# Reading an antibody interface on a Streptomyces peptidoglycan binding-like domain

Let's begin with the surface the antibody covers: a helix, the loop that follows it, and a few neighbouring residues. It belongs to a peptidoglycan binding-like domain-containing protein from an unclassified Streptomyces.

Here is the target: MSSAAGPVSGARVLSTGSHGGQVKDLQRRLTQINLYTGPTDGRYSTDVADAVHRYQAARGIDEDAGVYGPETRAALESETRRG

And here is our starting antibody Fv: VH: QVQLQQWGAGLLKPSETLSLTCAVYGGSLSGHGWSWIRQPPGKGLEWIGEIYSSGRANYNPSLKSRVTMSVDTSKNQFSLKVSSVTAADTAVYFCARRMGRRIKGLVWGKGTTVTVSS VL: QSVLTQPPSASGTPGQRVSISCSGSSSNVGFTGVWWYQQLPGTAPKLLIFFNNQRPSGVPDRFSGSKSGTSASLAISGLRSEDEADYYCAAWDISLLALVFGTGTKVTVL

Modelled complex:
């Protein structure tokens, strides 16, 4: 069973340069747990990447640092509310 | 099974720059954090920082002004530099793979003893 | 530098249970997962417990961890002579953006 990626239907990997509603949702969730203090503007900035990195470290998630992948998303969504 | 091999000069004079390298075998740098941790003689462990294959790094605030980490993805290696060393930098230095929630072979290098002469 | 507080030593006889505390703060143990490492003399640390209470493959179930509030604990049941080592807790600190280690506990088997 390979972990090599095909497209993830409906939920995409977010990283620096991503934008849109999924990034806004991420920003709001990170704000709920006090890891992000920037604007909820839907822009995946270096500040968002740093907050994702801090979250991954805090929860022991083994994905690319500062990249919001499926494992990071599942963990964050399990402890935050859509906002 | 990931293995780490580390090397670098073990004896330095004050004000010199410590340079250590860690090579990764049996796996890729991508998708993981790569750490340096040190242990002064008879003392506890101190995290120095970590780096990712992208070159992003996060450093211990108490050391950040003197520490630089780098990666060489073509050689599957990551490195540590500590500038302006003093006797307080005498320690065993370990490279390590950052742990995640899964057990992916938490792997530490064997350590490199660095002595800074007084 | 910020550290997690552990007792400097603990001891027991073979077969006994030994517990090691790890005291932190709301920005580290109170927020993040806690790791425990075993360090035999002259060797690199070995992961014993990750994410509060989980054991890596190959670590005996006589090692267990727990966390409550800003404190964590490692327990060694059925103490054996090979358990004589230094033990360290570790946690990420979200205020410092750093991994912080405990002060270390030397376990002696009497």
């Amino acid at each position: 069973m390979s972990s090599a990626a095909g497209p993830v239907s409906g939920a995409r990997v977010l990283s620096t340069g991503s934008h849109g509603g999924q990034v806004k949702d991420l920003q709001r969730r990170l704000t709920q747990i006090n890891l992000y203090t920037g604007p909820t503007d839907g822009r995946y900035s270096t500040d968002v990447a740093d907050a994702v990195h801090r979250y991954q470290a805090a929860r022991g998630i083994d994905e690319d640092a500062g990249v919001y992948g499926p494992e990071t998303r599942a963990a964050l969504e399990s402890e935050t509310r859509r906002g | 099974q990931v293995q780490l091999q580390q090397w670098g000069a073990g004896l330095l004079k004050p004000s010199e720059t410590l340079s250590l390298t860690c090579a990764v075998y049996g796996g890729s740098l991508s998708g993981h954090g790569w750490s340096w941790i040190r242990q002064p003689p008879g003392k506890g462990l101190e995290w120095i920082g970590e780096i990712y294959s992208s070159g992003r790094a996060n450093y211990n605030p108490s050391l950040k002004s003197r520490v630089t980490m780098s990666v060489d993805t073509s050689k599957n290696q990551f490195s540590l530099k500590v500038s302006s060393v003093t006797a307080a930098d005498t320690a065993v230095y370990f490279c390590a793979r950052r742990m995640g929630r899964r057990i992916k072979g938490l792997v530490w290098g064997k350590g490199t003893t660095v002595t800074v002469s007084s | 530098q910020s550290v997690l507080t552990q007792p400097p030593s603990a001891s027991g006889t073979p077969g006994q249970r030994v517990s090691i505390s790890c005291s932190g703060s709301s920005s580290n143990v109170g927020f993040t997962g806690v790791w425990w490492y075993q360090q035999l003399p002259g060797t690199a640390p070995k992961l014993l417990i990750f994410f509060n209470n989980q054991r890596p493959s190959g670590v005996p179930d006589r090692f267990s961890g727990s966390k409550s509030g800003t404190s964590a604990s490692l327990a060694i049941s059925g103490l054996r002579s090979e358990d004589e080592a230094d033990y360290y807790c570790a946690a990420w600190d979200i205020s410092l953006l750093a991994l912080v280690f405990g002060t270390g506990t030397k376990v002696t088997v009497l």

Every structure and every effect on binding here is a computer's prediction, with nothing measured. Numbering runs sequentially along each chain. We compare each mutant with the parent, meaning the best design so far.

## 1. Heavy-chain Y52Q/R98V/K104L

We first replace an aromatic ring in CDR-H2 and two positive charges in CDR-H3. The starting antibody has no reliable placement, so their contacts are unknown. Carrying Y52Q/R98V/K104L, it is predicted to be a weaker binder than the parent. The mutant cannot be placed either, and we cannot single out a cause.

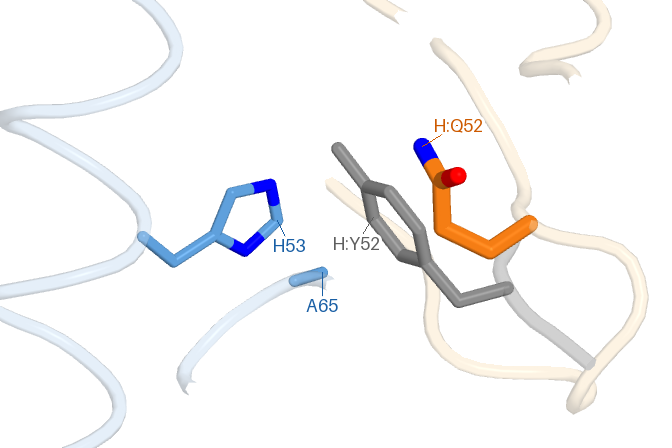
Heavy-chain Y52Q near target H53 and A65, with the old side chain gray, the new one orange and target residues blue. The close-ups each come from a single predicted structure, whose polar contacts are dashed; the text goes by what most predictions agree on, which may be fewer bonds.

## 2. Heavy-chain R101L

Now a CDR-H3 arginine, its partners also unknown, becomes hydrophobic. Consider R101L, which tends to worsen predicted binding. The pose remains uncertain, so contacts offer no explanation.

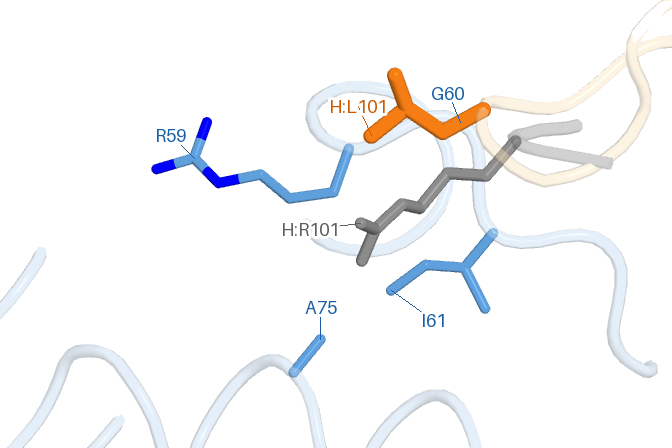
Heavy-chain R101L near target R59, G60, I61 and A75.

## 3. Light-chain I94S

In CDR-L3, still without known contacts, an isoleucine becomes a small, polar serine. For I94S, the model expects binding to fall. Lost hydrophobic surface may be responsible, though we have no trustworthy pose to check.

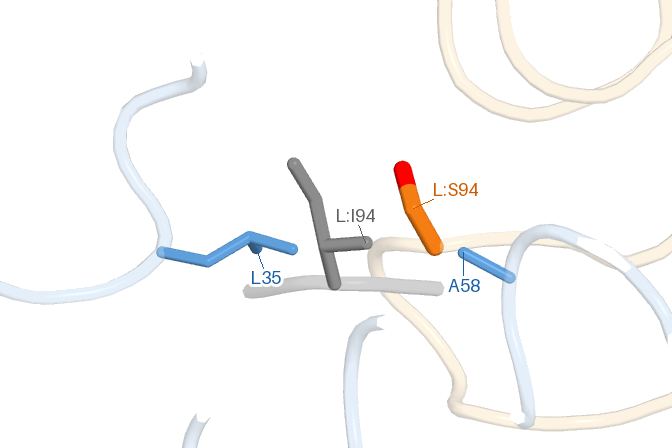
Light-chain I94S near target L35 and A58.

## 4. Light-chain T32S

This mutation takes a methyl group from a CDR-L1 threonine whose partners are unresolved. The modelled interface after T32S is plausibly more stable, and this mutant becomes the parent.

We now have a credible pose, with light-chain S32 against target A58. An alanine leaves its helix open to close approach, and unbranched serine may fit there more easily than threonine.

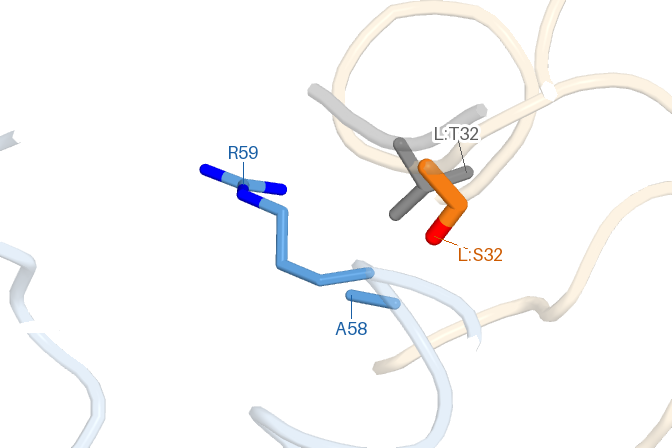
Light-chain T32S beside target A58 and R59.

## 5. Heavy-chain R56S and light-chain I94L/L97I

Heavy-chain R56 forms a salt bridge with target D50 and touches target A65. Light-chain I94 and L97 rest on target L35 and R54, respectively. Should these mutations be adopted, the target is expected to be held more weakly.

The pose becomes uncertain again. Serine cannot keep the salt bridge, and altered branching may spoil the light-chain fit, but we cannot separate these effects.

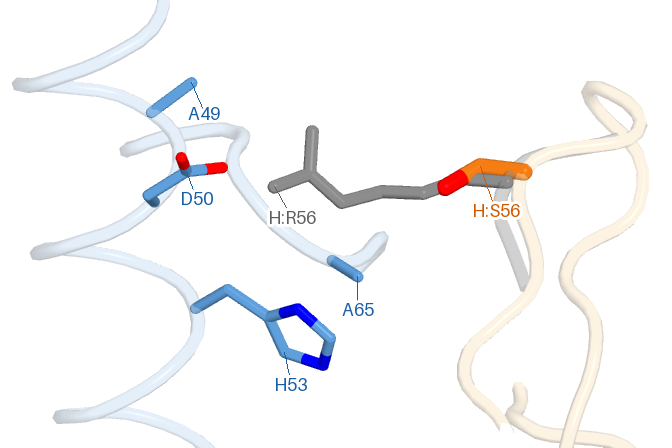
Heavy-chain R56S, overlaid on the parent's pose, near target D50, H53 and A65.

## 6. Heavy-chain R102H and light-chain S32Q/F51M

Heavy-chain R102 pairs with the negative charge of target E71. Light-chain S32 meets target A58, while F51, in CDR-L2, lies against target R59. Carrying these mutations, the antibody is predicted to be a far weaker binder than the parent.

No dependable pose emerges. Histidine, shorter and mostly neutral, probably gives up the salt bridge. Glutamine may crowd the helix, and methionine lacks a flat face to offer arginine. Any of these could contribute.

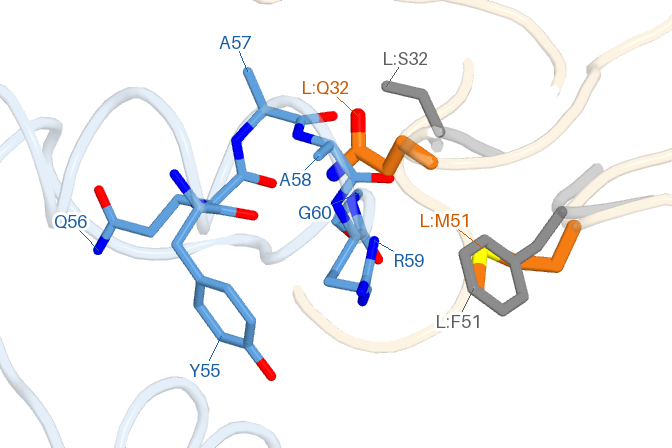
Light-chain S32Q/F51M, overlaid on the parent's pose, beside target Y55 through G60.

## 7. Heavy-chain R101S

In this parent, heavy-chain R101 makes a backbone-to-backbone hydrogen bond with target G60. Consider R101S, which tends to leave predicted binding alone. We keep the parent.

The serine only grazes target D62, while heavy-chain R98 gains a salt bridge to that aspartate, perhaps compensating. Arginine thus seems dispensable here, and the earlier result may reflect leucine's bulky, hydrophobic character or the different parent.

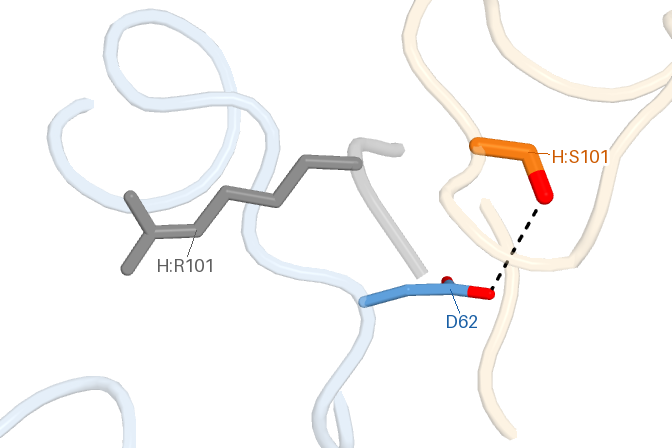
Heavy-chain R101S near target D62, with the parent overlaid on the mutant's pose.

## 8. Heavy-chain N58Y

In CDR-H2, N58 just brushes target H53. For N58Y, the model expects binding to rise sharply, and we carry it forward.

The tyrosine lies against target H53 and hydrogen-bonds to target D50. Its longer, aromatic side chain probably fills a gap that asparagine leaves open. Elsewhere, heavy-chain Y52 gains a hydrogen bond to target H53, and heavy-chain R101 gains one to the backbone of target R59, although light-chain F31 loses its packing against that arginine.

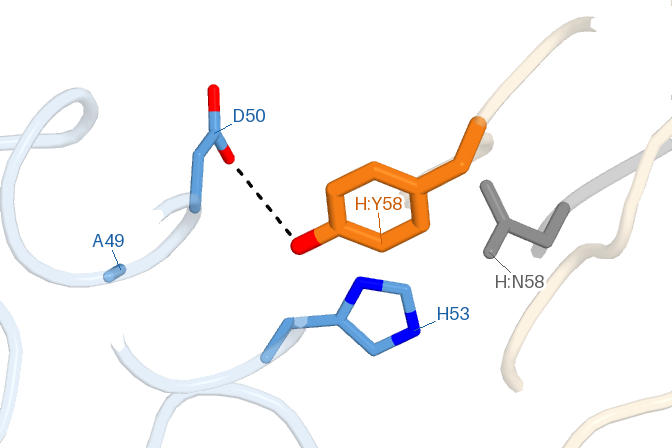
Heavy-chain N58Y beside target A49, D50 and H53.

## 9. Heavy-chain R101H/I103K and light-chain F31W

Heavy-chain R101 runs along target R59 through D62, and heavy-chain I103 touches D62 and bonds to it through its backbone. Light-chain F31 sits on hydrophobic target I33, L35 and A58. The modelled interface after these mutations is plausibly far less stable.

The pose shifts. The histidine scarcely reaches target D62, and the lysine finds no lasting partner. The tryptophan leaves target I33 and L35 and hydrogen-bonds to target E79. The new contacts apparently cannot make up for the combined losses.

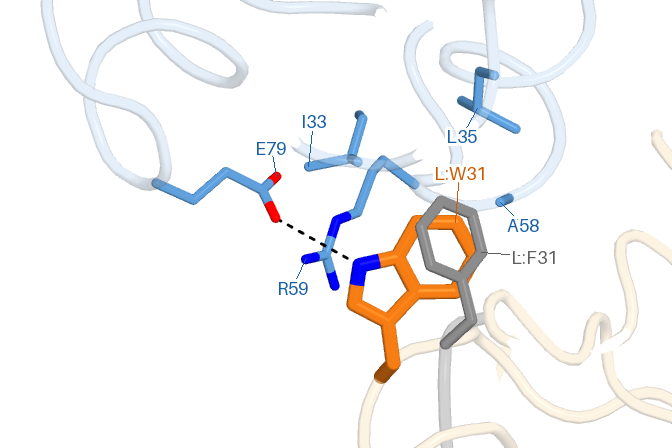
Light-chain F31W among target I33, L35, A58, R59 and E79.

## 10. Light-chain L99Y

L99, in CDR-L3, makes no consistent contact with the target. Should L99Y be adopted, the target is predicted to be held far more weakly. The mutant has no reliable pose. Perhaps the larger ring crowds the surrounding antibody residues in this parent, but the contacts cannot tell us.

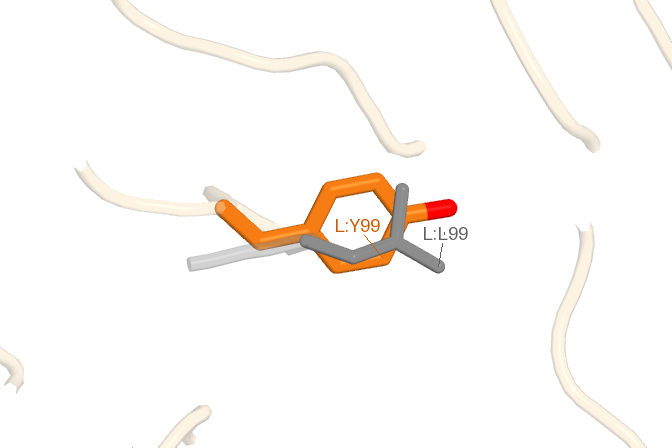
Light-chain L99Y, with no target residue close enough to draw.

## 11. Light-chain W92Y

Also in CDR-L3, W92 covers target A57 and A58 and hydrogen-bonds to the A57 backbone. Carrying W92Y, the antibody is expected to bind much like the parent, which we keep.

The tyrosine loses that bond and rests on target R54 and A57. Meanwhile, heavy-chain R98 gains a bond to the backbone of target I61, and heavy-chain Y52 leaves target H53. Gains and losses seem to balance.

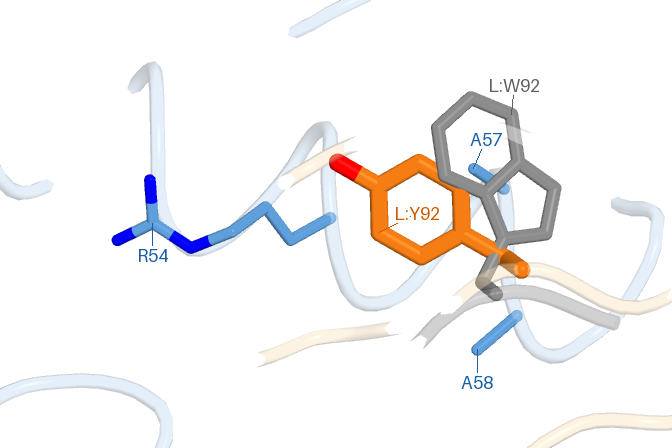
Light-chain W92Y beside target R54, A57 and A58.

## 12. Heavy-chain E50S

Back in CDR-H2, E50 hydrogen-bonds to target H53. Consider E50S, which tends to worsen computed binding.

Serine makes no lasting contact, presumably because it is too short. Heavy-chain Y52 also loses its hold on target H53, so the glutamate may help organize this corner of the interface.

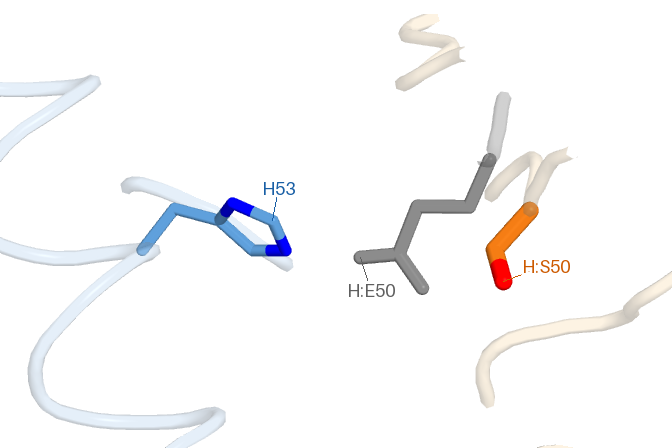
Heavy-chain E50S near target H53.

## 13. Heavy-chain R98E/R101K/I103V

In CDR-H3, R98 touches target A57, while R101 and I103 together grip target R59 through D62. For R98E/R101K/I103V, the model expects binding to fall steeply.

The antibody shifts, and among the new residues only lysine keeps a steady contact, with target D62. Heavy-chain R102 loses its salt bridge to target E71. Adding negative charge near an acidic loop is a plausible problem, though this mutant does not isolate it.

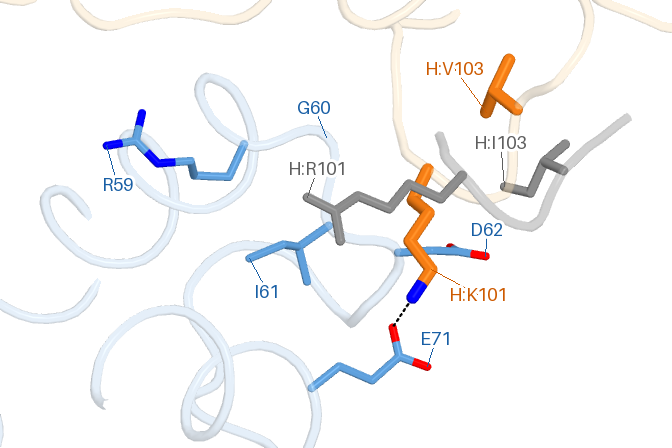
Heavy-chain R101K/I103V near target R59 through D62 and E71.

## 14. Heavy-chain Y52F/R102T and light-chain S32L

Heavy-chain Y52 hydrogen-bonds to target H53, heavy-chain R102 forms salt bridges with target D62 and E71, and light-chain S32 touches target A58. The predicted interface after these mutations is plausibly much less stable.

We cannot place this mutant with confidence. It lacks the tyrosine hydroxyl and, like mutant 6, both removes a positive charge and enlarges the serine. Each change could matter.

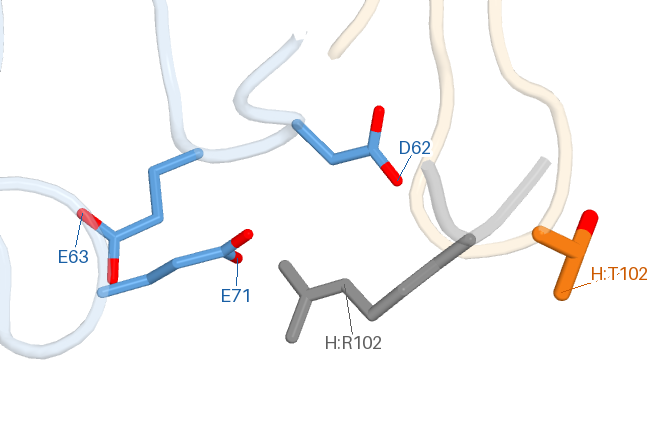
Heavy-chain R102T, overlaid on the parent's pose, near target D62, E63 and E71.

## 15. Light-chain W92Y/L97G/L99Y

Within CDR-L3, W92 covers target A57 and A58, L97 leans on target R54, and L99 has no regular partner. Should W92Y/L97G/L99Y be adopted, the target is predicted to be held more tightly. This mutant becomes the parent.

Light-chain Y99 now touches target A57 and hydrogen-bonds to its backbone, as the tryptophan does in the previous parent. Light-chain Y92 spans target R54, A57 and A58, while the glycine hardly reaches R54. Remember the predictions for single mutations: W92Y is neutral and L99Y very harmful. Smaller neighbours may make room for the new ring, but L97G is never tested alone, so the credit goes to the combination.

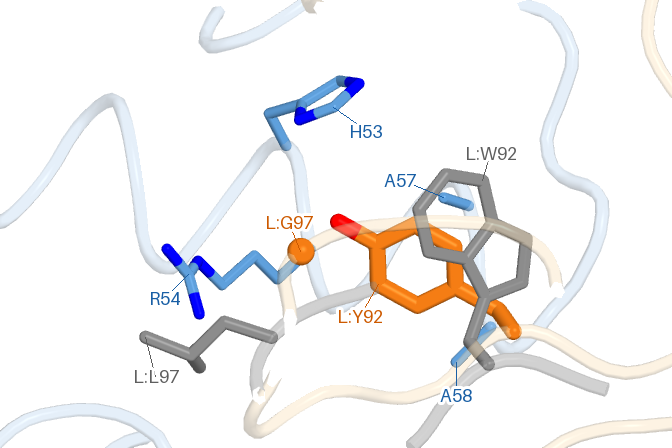
Light-chain W92Y/L97G near target H53, R54, A57 and A58.

## What this target wants

The best design carries heavy-chain N58Y and light-chain T32S/W92Y/L97G/L99Y. Its interface is confidently modelled, and its predicted binding is far better than the start's.

Here is its sequence: VH: QVQLQQWGAGLLKPSETLSLTCAVYGGSLSGHGWSWIRQPPGKGLEWIGEIYSSGRAYYNPSLKSRVTMSVDTSKNQFSLKVSSVTAADTAVYFCARRMGRRIKGLVWGKGTTVTVSS VL: QSVLTQPPSASGTPGQRVSISCSGSSSNVGFSGVWWYQQLPGTAPKLLIFFNNQRPSGVPDRFSGSKSGTSASLAISGLRSEDEADYYCAAYDISLGAYVFGTGTKVTVL

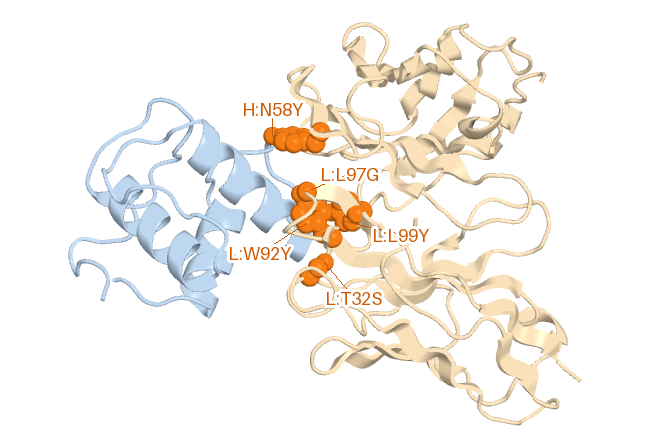
The final complex, with the target pale blue, the antibody pale orange and side chains that differ from the start as orange spheres.

Around target H53, the predictions favor a tyrosine at heavy-chain 58 and a hydrogen-bonding glutamate at heavy-chain 50. At target A57 and A58, they favor close approach and bonds to the backbone: a small serine at light-chain 32, and tyrosines at light-chain 92 and 99 together with glycine at 97.

They also favor hydrophobic light-chain I94 against target L35. With evidence only from combined mutations, they support light-chain F31 on that same patch, light-chain F51 against target R59, and positive heavy-chain R98 and R102 facing target D62 and E71.

They argue against serine at heavy-chain 50 or light-chain 94, leucine at heavy-chain 101, and tyrosine at light-chain 99 without accompanying changes in its loop.